# Minibinder design against a Eubacteriales nitroreductase domain protein

The target was a nitroreductase domain-containing protein from Eubacteriales.

Target sequence: MNQTIEVILKRKGTMSYTSQQICESDMEIIISAGIAGPTARNLQTRHFTIVQNKELLQQIDNGVRILMGAPTEYNALYGAPSLIITSAPIENAPFADQDCAAAVENMSLAATSLGLGSRYVVSPTRFIESEAGKTVQQALGIPQGYRCVACLIVGYDADPSQTPVSRNMDVVNYVK

Starting minibinder: DDDEFDEEFRGLSRDELAEYVAAYFEAFEAEEARGELSDEERAFLAFVLAAYFDGDGDDPYDTLFFIYRKLYRFFFR

Predicted complex (target, then binder):
Amino acid sequence: MNQTIEVILKRKGTMSYTSQQICESDMEIIISAGIAGPTARNLQTRHFTIVQNKELLQQIDNGVRILMGAPTEYNALYGAPSLIITSAPIENAPFADQDCAAAVENMSLAATSLGLGSRYVVSPTRFIESEAGKTVQQALGIPQGYRCVACLIVGYDADPSQTPVSRNMDVVNYVK
Amino acid sequence: DDDEFDEEFRGLSRDELAEYVAAYFEAFEAEEARGELSDEERAFLAFVLAAYFDGDGDDPYDTLFFIYRKLYRFFFR
């Protein structure tokens, strides 16, 4: 049994988090995994913003809710205490989406290996890039000329009975 | 109104909601491919896409229900 394969197969999009913040050493491991992801032509231009400030997290959650017209009980961050935003240059980065997705998936696997929950989320990027999100975007320190691409929320899983989604195995053919 | 919609459709299962949301999304993409969407409609689609693509597509029931209500109202009023 390969421990890496076990982590890959048990990864899930965790839907419920405790308020407990992950420790600094675990976050460093997660970010290192994201940075280790491949990039087109090895350009490595993607940027990582780690948001652990409760007030900013609440502003992002509120911003998504308001922008979508969602009910007051909607929580875009699922109560997670940490949000990792990946961003990339707007210009001259035709594979920015792929570069960020690879980083986010690596980080999700690292979080799973550490016994943490995580979830790939996109709605924060829509708020941060909107007119309503300009003040928050500036507070986040995202580089000029960059756009938010994809995010990972991370924290302690509040519902460990949640299982991974079933996987469609009928998507493979061999050419031998 | 939301109360009338909720009374009629709250009986849907999570799987039924997911199926209907996917069907409306396909309809939206077809209109986009034909160039039939206005700028306002395209902005609305970008929103729904962001909410729909969170996680492994296993959004909580209330999230799917909210998305379904937004899409339903877009297409039927």

No experiment stands behind these structures or binding outcomes; all are computed predictions.

## Step 1: A46S

Binder Ala46, in helix 3, only grazed target Arg126. With A46S, predicted binding held about steady, and the starting design remained the current lead. Ser46 formed a hydrogen bond to Arg126, but that bond may have done little more than replace those both side chains could make with water.

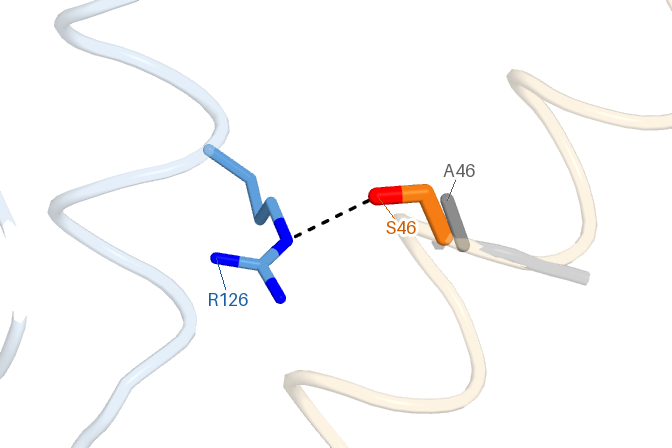
Close-up of A46S beside target Arg126, with the old side chain in gray, the new one in orange and the target in blue. The close-ups each come from a single predicted structure, whose polar contacts are dashed; the text goes by what most predictions agree on, which may be fewer bonds.

## Step 2: F53M

Binder Phe53, also in helix 3, had no consistent contact with the target. The model returned essentially unaltered binding for F53M, and the swap was not kept. Met53 brushed target Tyr120 and Val122, while binder Asp54 lost its hydrogen bond to the side chain of target Ser123. Position 53 probably lay too near the edge of the interface for this exchange of nonpolar side chains to matter much.

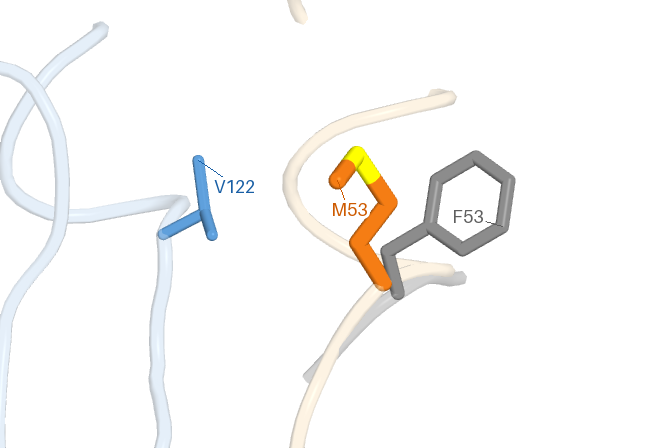
Close-up of F53M with target Val122.

## Step 3: T63G

Binder Thr63, in helix 4, made glancing contact with target Tyr74. For T63G, the direction of predicted binding was downward, and threonine stayed. The variant could not be placed reliably on the target. So light a contact hardly explained the loss; glycine's flexibility may instead have destabilized the helix.

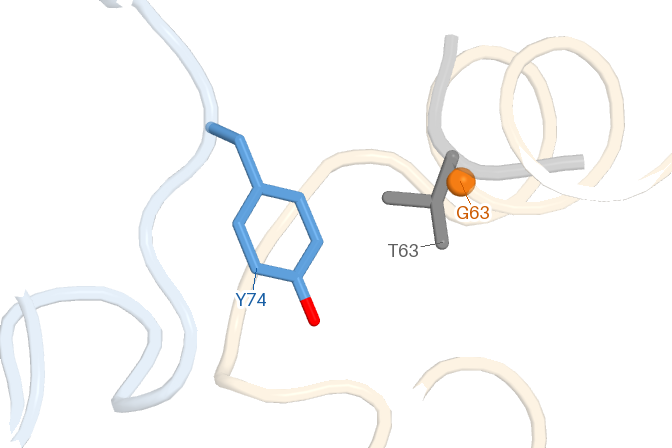
T63G near target Tyr74, with the variant laid onto the earlier design's pose.

## Step 4: F66M

Binder Phe66, in helix 4, rested against target Met68 and the following loop of Gly69, Ala70 and Pro71. The F66M variant was predicted to be a looser binder than the current lead and was dropped. Its position on the target was uncertain. Methionine is also hydrophobic, but its flexible chain probably covered this loop less well than a broad, rigid ring.

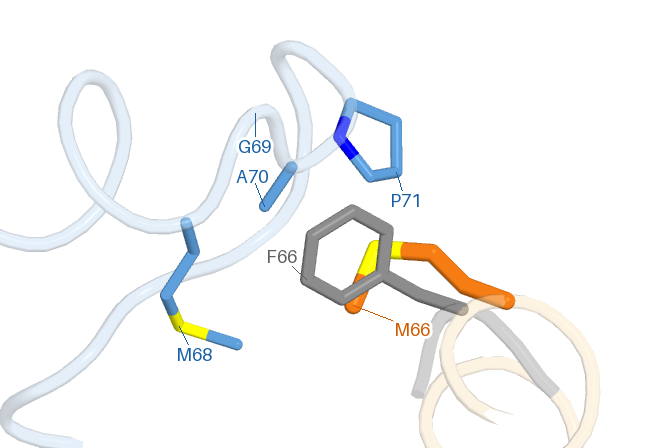
Close-up of F66M with target Met68, Gly69, Ala70 and Pro71.

## Step 5: P60G

Binder Pro60, in the loop between helices 3 and 4, lay against target Met15 and Tyr78. All told, the P60G variant was expected to bind more weakly, so proline was retained. No dependable bound arrangement emerged. Glycine removed a nonpolar surface and freed the backbone, which may have loosened the neighboring aspartates that paired with target arginines.

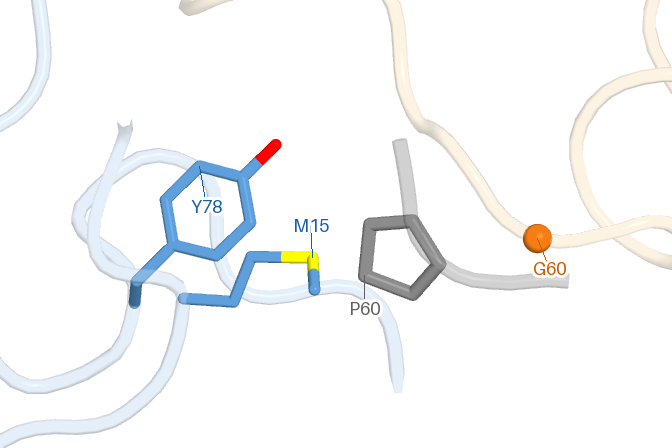
Close-up of P60G with target Met15 and Tyr78.

## Step 6: D54E/T63A/F66W

In the binder's loop, Asp54 packed against target Val121 and hydrogen-bonded to the backbone of Val122 and Ser123, as well as to the Ser123 side chain. Binder Thr63 grazed target Tyr74, and binder Phe66 covered the target stretch from Met68 to Pro71. With D54E/T63A/F66W, predicted binding weakened sharply, and the current lead stood.

The modelled complex was too uncertain to show new contacts. The larger tryptophan may have crowded the target loop, but the loss could not be assigned to any one of the three swaps.

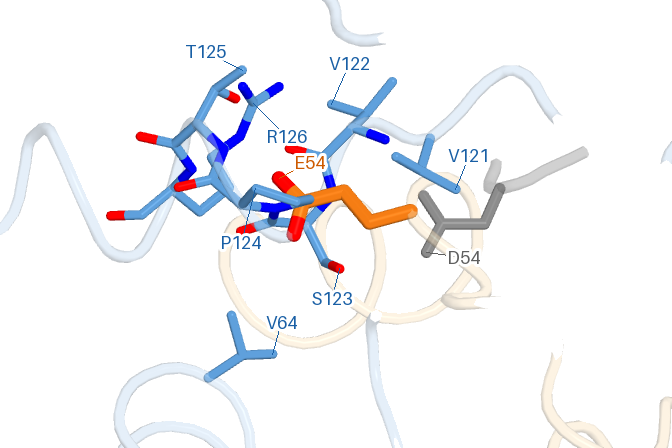
D54E with target Val64 and Val121 through Arg126, the variant laid onto the earlier design's pose.

## Step 7: F47V

Binder Phe47, in helix 3, leaned on target Leu67. The model returned greatly improved binding for F47V, and this variant became the current lead.

Although smaller, Val47 touched target Leu67, Met68, Arg126 and Phe127. Binder Phe44 and Val48 also came against target Met68, and binder Ala46 against target Arg126. Some binder-to-target contacts lapsed: Ala50 with Arg126, Pro60 with Met15, and the hydrogen bond from Lys70 to the Met68 backbone. The bulky ring had probably propped helix 3 away from the surface, whereas compact valine let it settle into the hydrophobic patch.

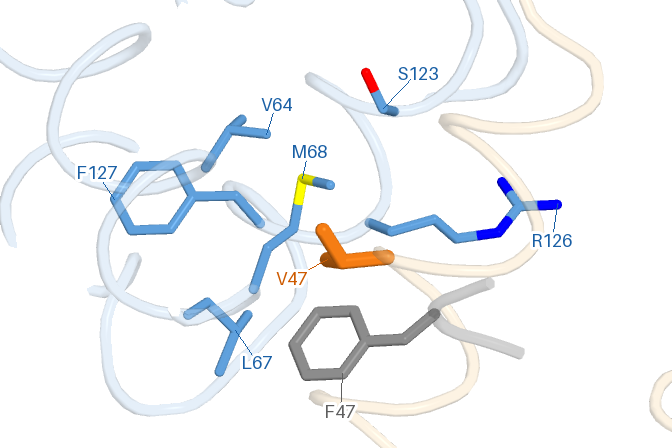
Close-up of F47V with target Val64, Leu67, Met68, Ser123, Arg126 and Phe127.

## Step 8: A43I/A46E/V48Y

Along binder helix 3, Ala43 touched target Leu67, Ala46 touched target Arg126, and Val48 touched target Met68. For A43I/A46E/V48Y, predicted binding moved steeply downward, and the set was discarded.

The variant had no trustworthy placement. Glutamate might in principle have paired with Arg126, but all three swaps added bulk to a closely seated helix. Crowding was therefore a plausible cause, though no swap was tested alone.

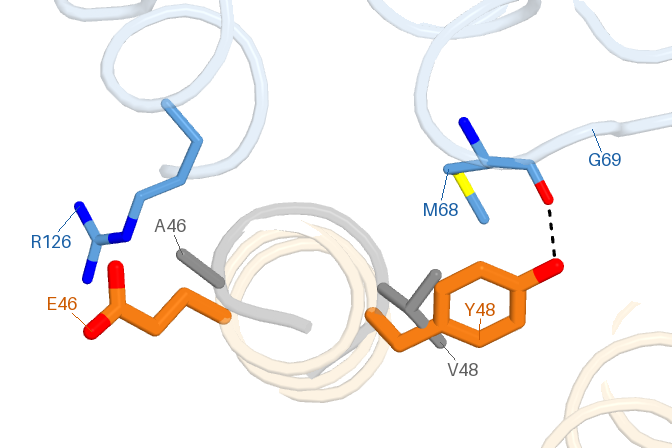
Close-up of V48Y and A46E with target Met68, Gly69 and Arg126.

## Step 9: A46I/D54E/D58N

Binder Ala46 sat against target Arg126, and binder Asp54 held target Val121 through Ser123 by packing and hydrogen bonds. Binder Asp58 touched target Met15 and Val165, formed a salt bridge with Arg119 and hydrogen-bonded to Gln162. The A46I/D54E/D58N variant was computed to bind far more loosely than the current lead and was set aside.

Its contacts could not be read with confidence. Neutral asparagine could not preserve the salt bridge, and isoleucine may have been too bulky beside Arg126, but the individual effects remained unresolved.

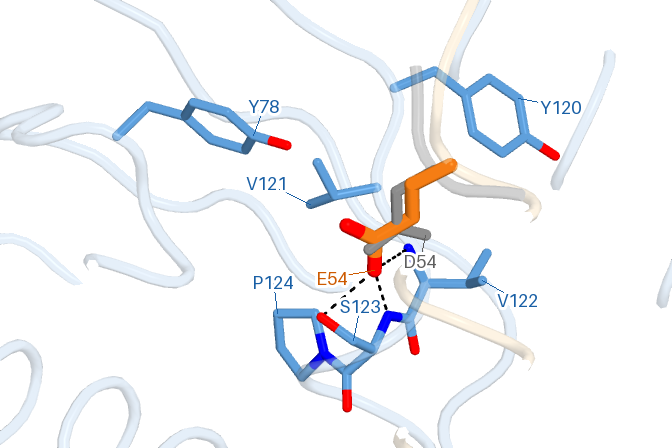
Close-up of D54E with target Tyr78 and Tyr120 through Pro124.

## Step 10: A51L/D56Q/D59N

Binder Ala51 lay against target Met68. Binder Asp56 formed a salt bridge with target Arg11, hydrogen-bonded to the Gly13 backbone and touched Val165. Binder Asp59 paired with target Arg119 and both touched and hydrogen-bonded to Tyr78. Overall, the A51L/D56Q/D59N variant was predicted to bind much more weakly, and none of its swaps was carried forward.

No convincing complex was obtained. Removing two negative charges that faced arginines was a likely cause, although leucine in place of a small interface residue may also have contributed.

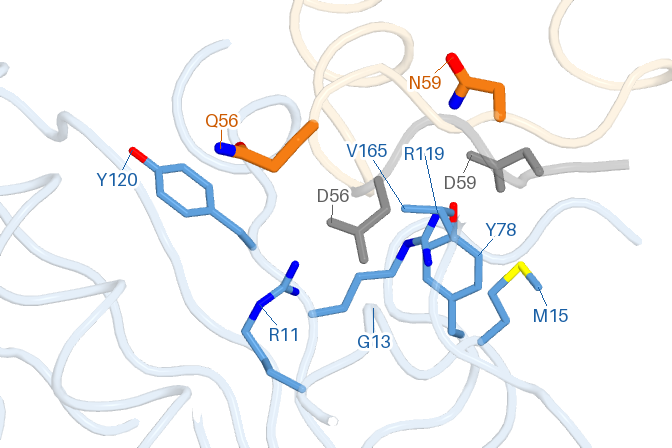
D56Q and D59N with target Arg11, Gly13, Tyr78, Arg119 and Val165, the variant laid onto the earlier design's pose.

## Step 11: A43E

Binder Ala43, in helix 3, was in contact with target Leu67. With A43E, predicted binding improved, and the swap joined F47V in the current lead. Glu43 packed against target Ser130 and hydrogen-bonded to the backbone of Glu131, while binder Asp58 lost its hydrogen bond to target Gln162. The long polar side chain appeared to give the helix an anchor that alanine could not provide. Because its bonding partner was backbone, a glutamate could engage even an acidic target residue.

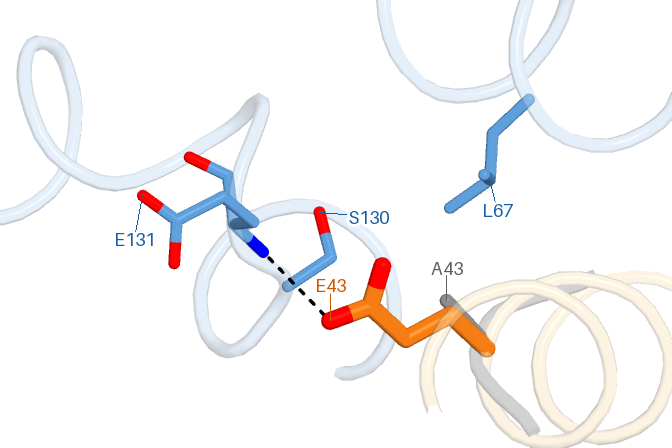
Close-up of A43E with target Leu67, Ser130 and Glu131.

## Step 12: F44Y

Binder Phe44, in helix 3, rested on target Met68. Modelled binding for F44Y came back about unaltered, so phenylalanine stayed. Tyr44 made the same contact with Met68, suggesting that the ring did the work and the added hydroxyl found no useful partner.

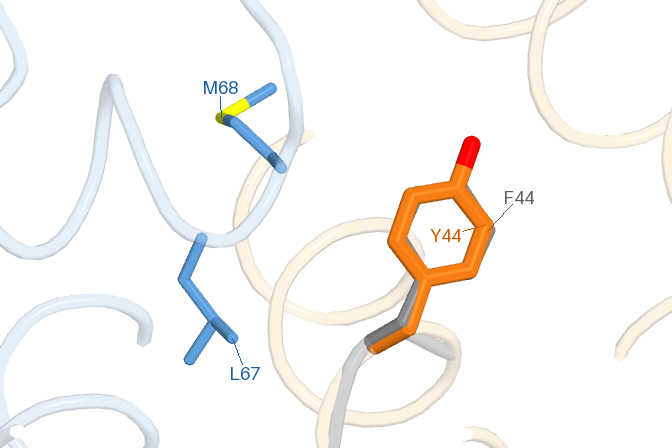
Close-up of F44Y with target Leu67 and Met68.

## Step 13: K70F

In the current lead, Lys70 of helix 4 touched target Gly69 and hydrogen-bonded to its backbone. For K70F, the predicted direction of binding was strongly downward, and lysine was kept.

Phe70 packed against target Met68, while binder Phe44 shifted from Met68 to target Leu67. The ring could not replace lysine's hydrogen bond, and it may also have disturbed the existing packing around Met68.

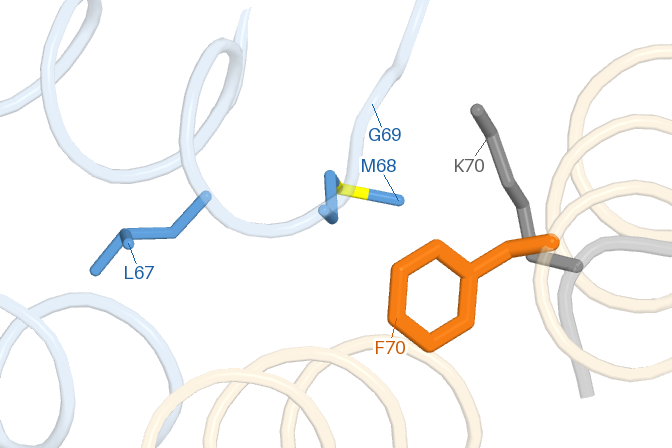
Close-up of K70F with target Leu67, Met68 and Gly69.

## Step 14: V48L/D54E/Y68F

Binder Val48 touched target Met68, and binder Asp54 packed along target Val121 through Ser123, bonding to the backbone there and to the Ser123 side chain. Binder Tyr68, in helix 4, had no regular target contact. The V48L/D54E/Y68F variant was predicted to bind more tightly than the current lead and replaced it.

Leu48 stayed on Met68, and binder Phe68 remained off the interface. Glu54 kept the backbone hydrogen bonds to Val122 and Ser123 but gave up its packing and side-chain bond with Ser123, which binder Val47 now touched. Leucine favors helices more than valine does and may have fitted Met68 better, though no single swap could be credited. Glutamate was evidently acceptable at position 54 here, hinting that the losses in steps 6 and 9 arose from the accompanying swaps or from those combinations.

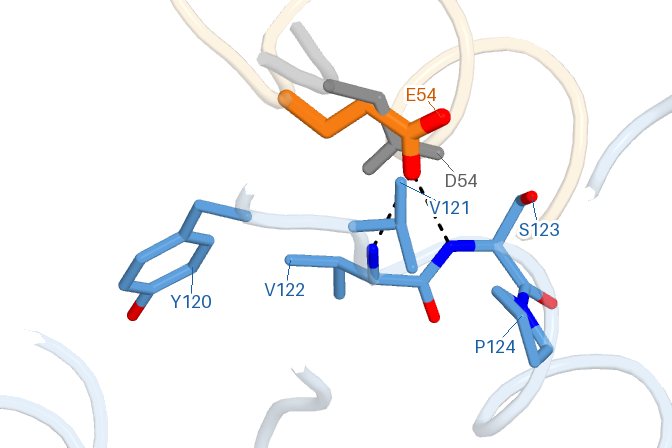
Close-up of D54E with target Tyr120 through Pro124.

## Step 15: E43A/L48D/G57H

Binder Glu43 engaged target Ser130 and the Glu131 backbone, binder Leu48 lay on target Met68, and Gly57 in the binder's loop skimmed target Arg119. All told, the E43A/L48D/G57H variant was expected to bind far more weakly, leaving the current lead unchanged.

The binder adopted a different pose, in which none of the three new residues kept contact with the target. Losing the Glu43 anchor and placing a charge against hydrophobic Met68 were both plausible causes, and histidine may have strained the loop. Their shares could not be separated.

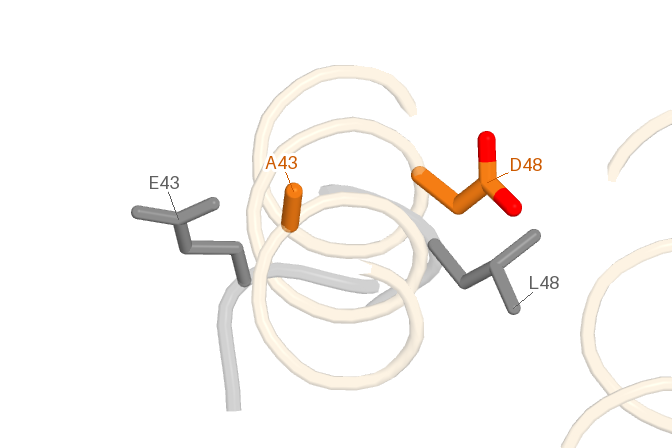
E43A and L48D, with the old binder laid onto the new pose and no target residue close enough to draw.

## The resulting design

The best design came from step 14 and carried A43E/F47V/V48L/D54E/Y68F. It was predicted to bind far better than the start, with a confidently modelled interface.

Final sequence: DDDEFDEEFRGLSRDELAEYVAAYFEAFEAEEARGELSDEEREFLAVLLAAYFEGDGDDPYDTLFFIFRKLYRFFFR

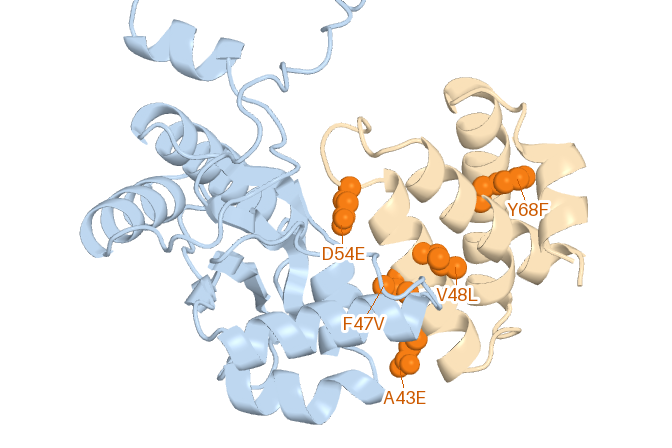
The whole final complex, with the target in pale blue, the binder in pale orange and the side chains that differ from the start as orange spheres.

## What this target wants from a binder

The predictions favored an acidic binder loop, with Asp56 facing target Arg11, and Asp58 and Asp59 facing target Arg119. Binder Gly55 bonded to the backbone of target Tyr120, and either aspartate or glutamate at position 54 bonded to that of target Val122 and Ser123.

On binder helix 3, they favored modest nonpolar side chains. Compact Val47 against target Leu67 and Met68 gave the largest predicted gain, and it was flanked by Leu48 and the small Ala50 and Ala51. Binder Glu43 added a polar anchor at the target Glu131 backbone. On helix 4, the preferred residues were Thr63 beside target Tyr74, aromatic Phe66 over target Gly69 through Pro71, and Lys70 beside target Gly69.

The single swaps to avoid were glycine at binder position 60 or 63, methionine at 66 and phenylalanine at 70. Combined swaps argued, less specifically, against neutralizing the loop aspartates, adding several bulky residues to helix 3, or putting a charge at position 48 against target Met68.